The target is an AMP-binding enzyme from Gammaproteobacteria.

Target sequence: MTPSTTSQWFFTGDLAVVDNDGYIKITDRKKDIIISGGENISSLELENALSGYPGILAVAIVAKPDPYWGEVPHAFIELDQHTLVTEQELDDYICTLVARYKRPKGYTFSTLPRNVNGKIIKEQLRNIV

Starting nanobody, numbered sequentially along the chain: QVQLQESGGGLVQAGGSLRLSCAASGTDISIFVMGWYRQAPGKQREWVAGITPSGRTRYADFVKGRFTISRDNAKNTVFLQMNSLKPEDTAVYYCNRLGGTYDNGGFPWGKGTQVTVSS

Predicted starting complex, target first:
């Protein structure tokens, strides 16, 4: 008699695993991690850092496919109505706050999509990057 | 697919004026911060001016009040009014959205429009 496997792995938009004891562990923080050259980069760390720059209304950091690094951070920036800042100014700012490999490799300055609660819809941004 | 078409360049004497236009197709540029760039032979492309979706403008220091960027979102078009032109302004002028210094993450570049300022 061959025992049945008791472990199953499900991959959804919200990653979850089921162990041999039947516990479900939600690991949806995977969407916030960008793997660049084998290094883990927290999109939340970058979002928090960039949000400190005056005149930024919103920031969303997503993974962008890259033929060399696998993924790199891409920054979507919405400026308030009275401010224009450039990617060079933001890159100069963030290089004082995070390690070089964590810096965004590209910037998009635009209005950003929001749901009915006013929250940025990062999934839409992941789909267009 | 996104296309940018610059126009309005030409040959002008120092002190003269030109008005550049950038017509976009394939995307609605009204949501983007748009800019003008220029490239002289043998030099890197450099930012000249920018304009936000709400109309806030900003200029590179070398402009010194001589240029004015504007947009007409209904026409999906950006403009650059260039006054008091100097020989140093001679370059091919391009428009694009702001972004992407490392991998040129902007829109595909257009052909640009040549501005030549004679002394």
């Amino acid at each position: 008699m061959t025992p049945s496997t008791t472990s199953q792995w499900f991959f959804t938009g919200d990653l979850a695993v089921v162990d041999n004891d039947g516990y479900i562990k939600i690991t949806d923080r995977k969407k916030d991690i960008i793997i660049s050259g084998g290094e883990n980069i927290s999109s939340l760390e970058l979002e928090n850092a960039l949000s400190g720059y005056p005149g930024i209304l919103a920031v969303a950091i997503v993974a962008k496919p890259d033929p060399y690094w696998g993924e790199v951070p891409h920054a979507f920036i919405e400026l308030d109505q009275h401010t224009l800042v450039t990617e060079q100014e933001l890159d100069d700012y963030i290089c004082t706050l995070v390690a070089r490999y964590k810096r965004p490799k590209g910037y998009t300055f635009s209005t950003l999509p929001r749901n009915v609660n006013g929250k940025i819809i990062k999934e839409q941004l992941r789909n267009i990057v | 697919q996104v296309q940018l078409q610059e126009s309005g360049g030409g040959l002008v004497q120092a002190g003269g004026s030109l008005r550049l236009s950038c017509a976009a197709s394939g995307t609605d540029i009204s949501i983007f911060v748009m800019g003008w760039y220029r490239q002289a032979p043998g030099k890197q492309r450099e930012w000249v001016a920018g304009i936000t979706p709400s109309g806030r403008t900003r200029y590179a220091d070398f402009v010194k009040g001589r240029f004015t960027i504007s947009r007409d979102n209904a026409k999906n078009t950006v403009f650059l009014q260039m006054n008091s032109l100097k020989p140093e302004d001679t370059a091919v002028y391009y428009c694009n959205r702001l972004g992407g210094t490392y991998d040129n993450g902007g829109f595909p570049w257009g052909k640009g429009t040549q501005v030549t300022v004679s002394s």

All structures and binding effects here are computed rather than measured, so they may be mistaken.

Problem: What does I31->V + L98->G + T101->N do to the nanobody? In CDR1, I31 makes a backbone hydrogen bond with target T111. In CDR3, L98 rests on target F109 and T101 grazes target E87.

Solution: The candidate is predicted to be severely damaging, and the starting design remains the parent sequence. No reliable pose emerges. Losing the leucine's hydrophobic contact may matter, but the three changes cannot be separated.

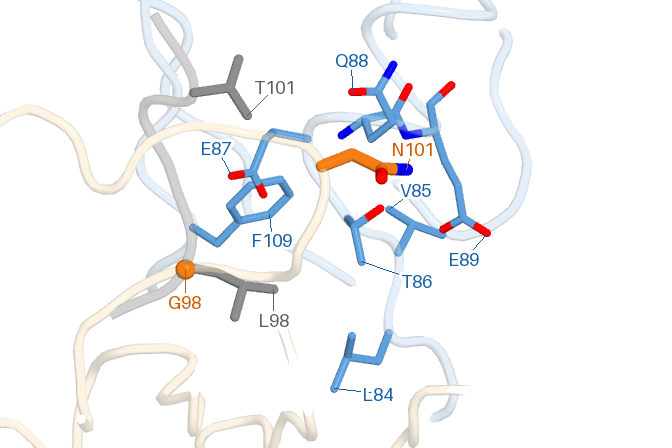
L98->G and T101->N overlaid on the parent's pose, with old side chains gray, new ones orange and target residues, including E87 and F109, blue. Each close-up shows one of several predicted models, with close polar atoms joined by dashes; a bond that most other predictions lack is treated as absent in the text.

Problem: How does L98->F fare, replacing the leucine against target F109 with an aromatic ring?

Solution: It comes out far behind in the prediction and is dropped. The binder cannot be placed with confidence, perhaps because the flat ring does not fit where leucine does.

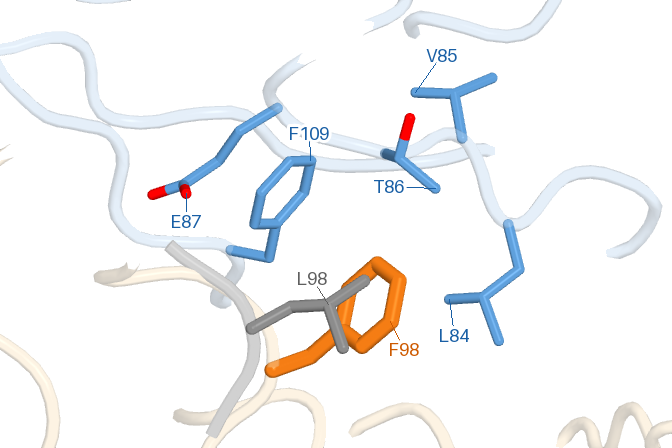
L98->F near target L84, E87 and F109.

Problem: Binder T101 only brushes target E87. What happens when T101->G removes its side chain?

Solution: The change is computed to be favorable and enters the parent sequence. The G101 backbone now hydrogen-bonds to target E87, although binder R56 loses its packing with target T83. Glycine's flexibility may let the loop turn its backbone toward the carboxylate.

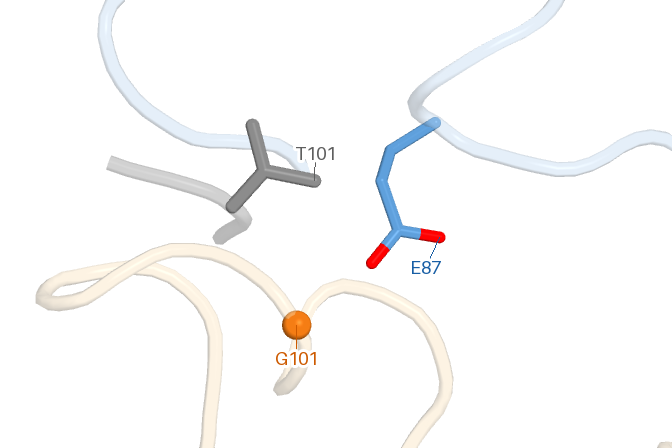
T101->G beside target E87.

Problem: In CDR1, F32 lies against target T108 and S110. What is the effect of F32->L?

Solution: This candidate badly underperforms in silico and is set aside. It has no dependable pose, which suggests that leucine, though hydrophobic, cannot replace the ring's broad contact with the target strand.

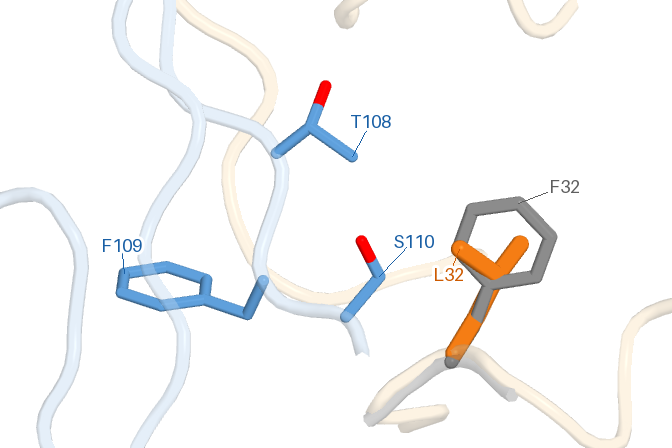
F32->L with target T108, F109 and S110.

Problem: Binder G101 hydrogen-bonds to target E87 through its backbone. What follows from G101->I?

Solution: The change is predicted to be tolerated but offers no clear gain, so glycine stays. Isoleucine loses the bond and only skims target E87, while binder R97 gains a hydrogen bond to target T108. The two effects may offset each other.

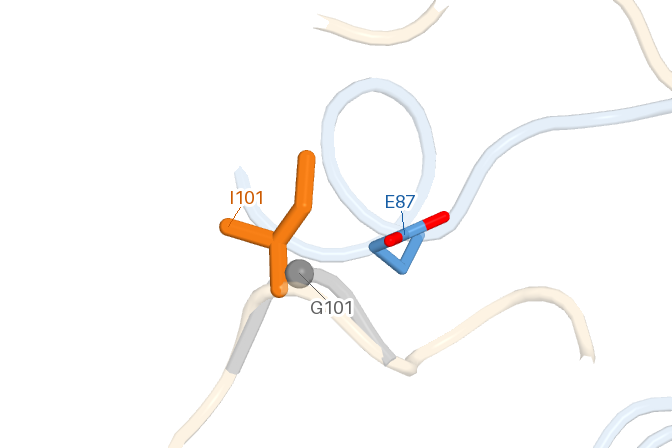
G101->I beside target E87.

Problem: S54 in CDR2 makes slight contact with target Q81. How does the longer polar side chain of S54->N compare?

Solution: It comes out behind in the prediction, and serine is retained. Asparagine settles against target Q81, and binder Y102 gains packing and a hydrogen bond with target D91. These added contacts do not explain the setback.

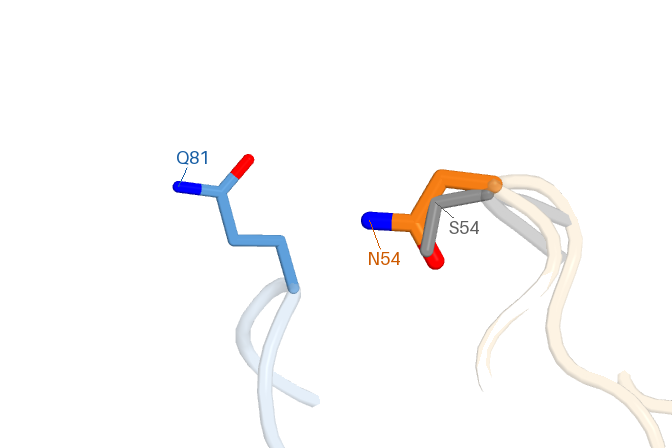
S54->N next to target Q81.

Problem: Binder I31 pairs with the backbone of target T111. In CDR2, G50 grazes target L84, while R58 leans on L84, hydrogen-bonds to its backbone and forms a salt bridge with target E89. What does I31->T + G50->A + R58->G do?

Solution: The combination is computed to be highly unfavorable and is discarded. No convincing complex forms. Removing the arginine's interactions is a plausible cause, though none of these changes is tested alone.

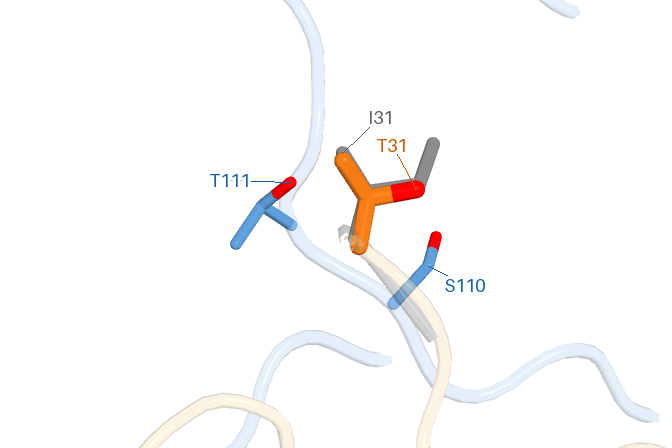
I31->T with target S110 and T111.

Problem: T52 in CDR2 sits against target L84. What results from T52->F?

Solution: The prediction puts it far behind the parent sequence, which stands. Its placement is uncertain; a bulky, rigid ring may be the wrong shape for this target loop.

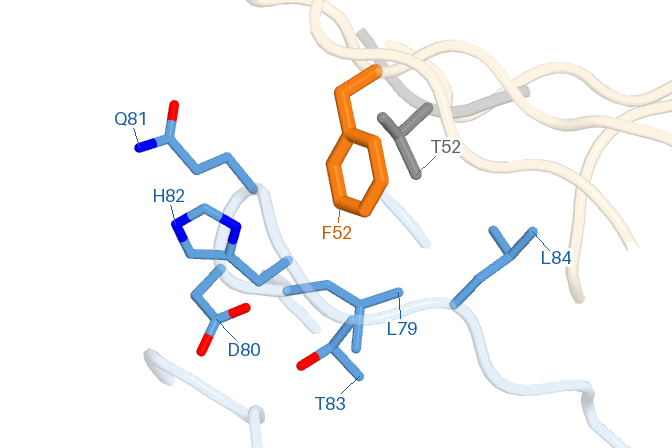
T52->F by the target segment from L79 to L84.

Problem: Binder R58 engages target L84, including its backbone, and target E89. How does R58->K, which preserves the positive charge, perform?

Solution: It is predicted to be very damaging, so arginine remains. Lysine keeps the packing and the salt bridge but loses the hydrogen bond to the target L84 backbone. Charge alone thus seems insufficient: arginine's branched guanidinium group can probably serve both partners at once.

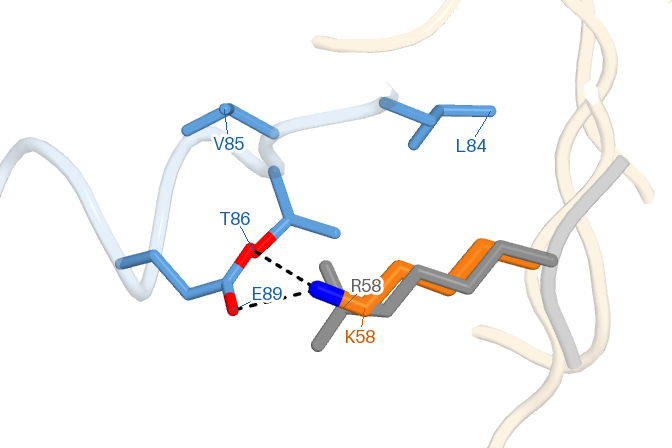
R58->K with target L84, T86 and E89.

Problem: What happens when T52->L puts a larger aliphatic side chain where the binder's threonine meets target L84?

Solution: This candidate outperforms in silico and becomes the parent sequence. Leucine reaches target L79, Q81 and T83 as well as L84. Binder S54 now presses against target Q81 and hydrogen-bonds to its backbone, and binder I31 gains contact with target S110. Leucine probably fills the space along the loop better than threonine while adapting more readily than phenylalanine.

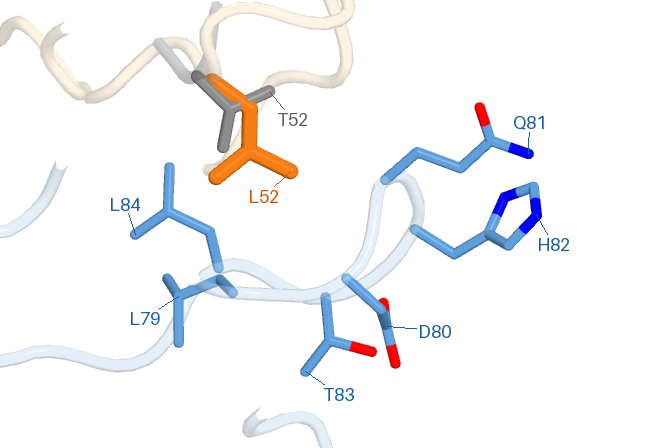
T52->L among target L79, Q81, T83 and L84.

Problem: R56 in CDR2 rests on target H82, whereas N104 and F107 in CDR3 have no lasting target contact. What comes of R56->K + N104->G + F107->G?

Solution: The set is predicted to be advantageous, and all three changes are carried forward. Lysine keeps the contact with target H82, neither glycine engages the target steadily, and binder Y102 gains packing with target Y107. A more flexible CDR3 may help seat that tyrosine, but no single change can be credited.

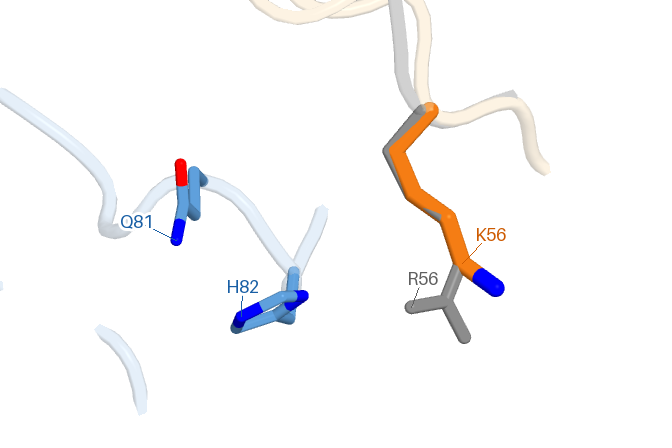
R56->K beside target Q81 and H82.

Problem: Binder L52 now contacts target L79, Q81, H82, T83 and L84. How does the polar replacement L52->Q fare?

Solution: It is computed to be unfavorable, and leucine stays. Glutamine hydrogen-bonds to the backbones of target D80 and T83 but retains packing only with L84. The new bonds apparently do not repay the lost packing and the cost of taking an amide out of water.

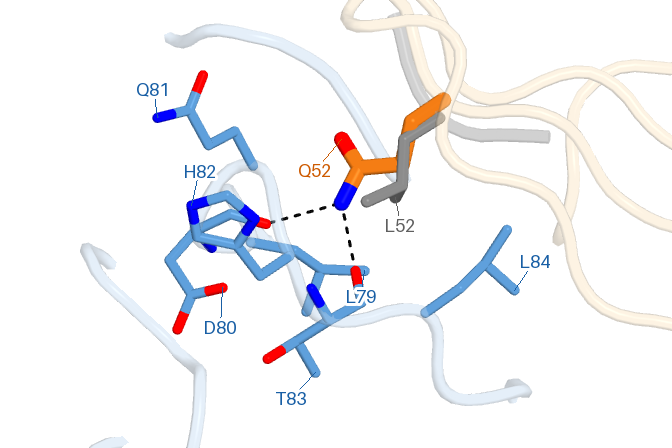
L52->Q with target D80, T83 and L84.

Problem: Binder R58 bridges target L84 and E89. In CDR3, G99 lightly touches target E87, Y107 and F109, while Y102 lies against target E87, D91, K105, G106 and Y107 and hydrogen-bonds to D91. What is the effect of R58->S + G99->R + Y102->E?

Solution: The candidate underperforms by a wide margin in silico and is not kept. It yields no trustworthy pose. Serine likely lacks arginine's reach, the new arginine may crowd the interface, and glutamate may be repelled by target E87 and D91, but their separate effects are unknown.

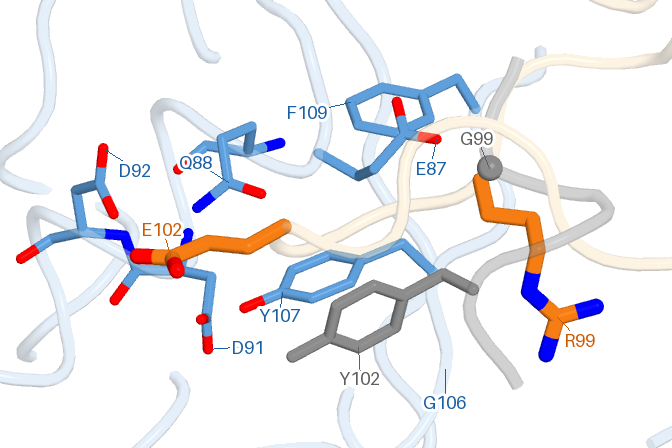
Y102->E and G99->R overlaid on the parent's pose near target E87, D91, Y107 and F109.

Problem: Binder G50 scarcely reaches target L84. What does adding a hydrophobic side chain with G50->L do?

Solution: It is computed to be strongly unfavorable, leaving the parent sequence unchanged. No clear binding mode appears, possibly because there is too little room for leucine here.

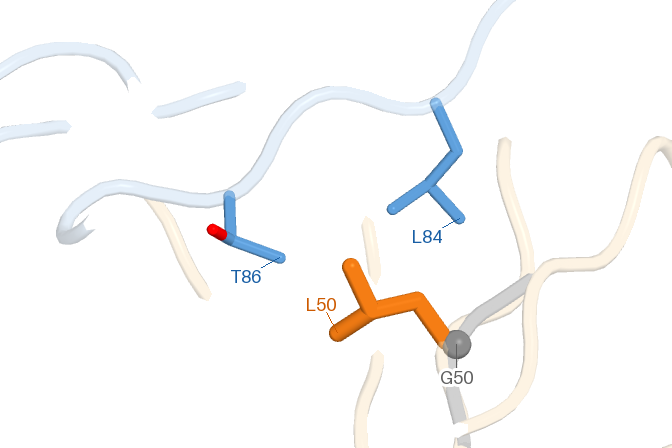
G50->L overlaid on the parent's pose beside target L84 and T86.

Problem: Binder I31 bonds to the backbone of target T111, G50 brushes target L84, and R58 holds target L84 and E89. How does I31->Y + G50->L + R58->W compare?

Solution: It falls far behind in the prediction and is rejected. The pose is unresolved. G50->L, already damaging alone in the prediction, could account for this, so little can be inferred about the other two changes.

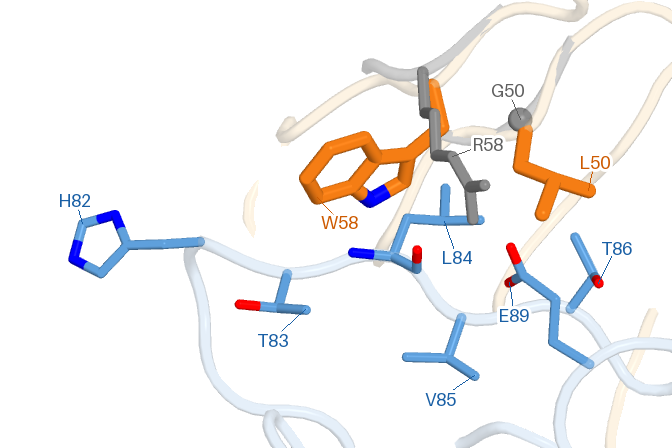
R58->W and G50->L overlaid on the parent's pose near target L84, T86 and E89.

The best design carries T52->L + R56->K + T101->G + N104->G + F107->G. It comes out far ahead of the starting nanobody in the prediction, with a confidently modelled interface.

Final sequence: QVQLQESGGGLVQAGGSLRLSCAASGTDISIFVMGWYRQAPGKQREWVAGILPSGKTRYADFVKGRFTISRDNAKNTVFLQMNSLKPEDTAVYYCNRLGGGYDGGGGPWGKGTQVTVSS

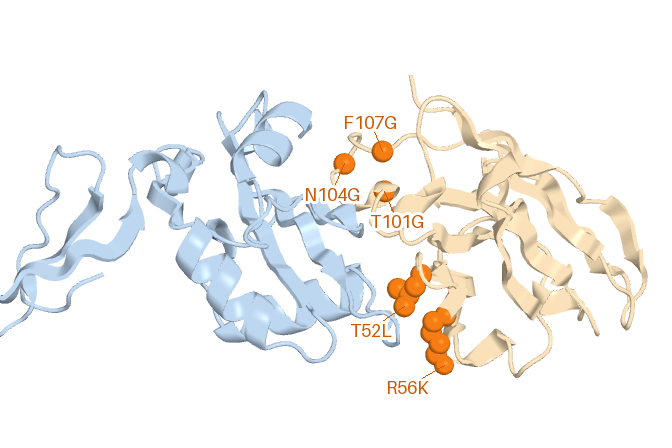
The final complex, with the target pale blue, the binder pale orange and side chains that differ from the start as orange spheres.

The predictions favor a binder that pairs its backbone with the target and surrounds target L84 and F109 with well-fitted hydrophobic side chains. Binder I31 and V33 supply backbone hydrogen bonds to target T111 and F109. Phenylalanine is preferred at binder position 32, over target T108 and S110, and leucine at 98, against target F109. In CDR2, the favored residues are leucine at 52 along target L79 to L84, glycine at 50, serine at 54, and arginine at 58 to link the target L84 backbone with E89.

Around this core, binder Y102 spreads over target E87, D91 and K105 to Y107, hydrogen-bonding to D91. Binder K56 meets target H82, framework W47 rests on target T86, and binder D103 forms a salt bridge with target K64, though none of these four positions is varied alone. Binder position 101 accepts glycine or isoleucine.

On the binder, the predictions argue against phenylalanine at 52 or 98, leucine at 32 or 50, glutamine at 52, asparagine at 54 and even lysine at 58. Side-chain shape appears to matter beyond charge or hydrophobicity, and extra hydrogen bonds do not guarantee better predicted binding.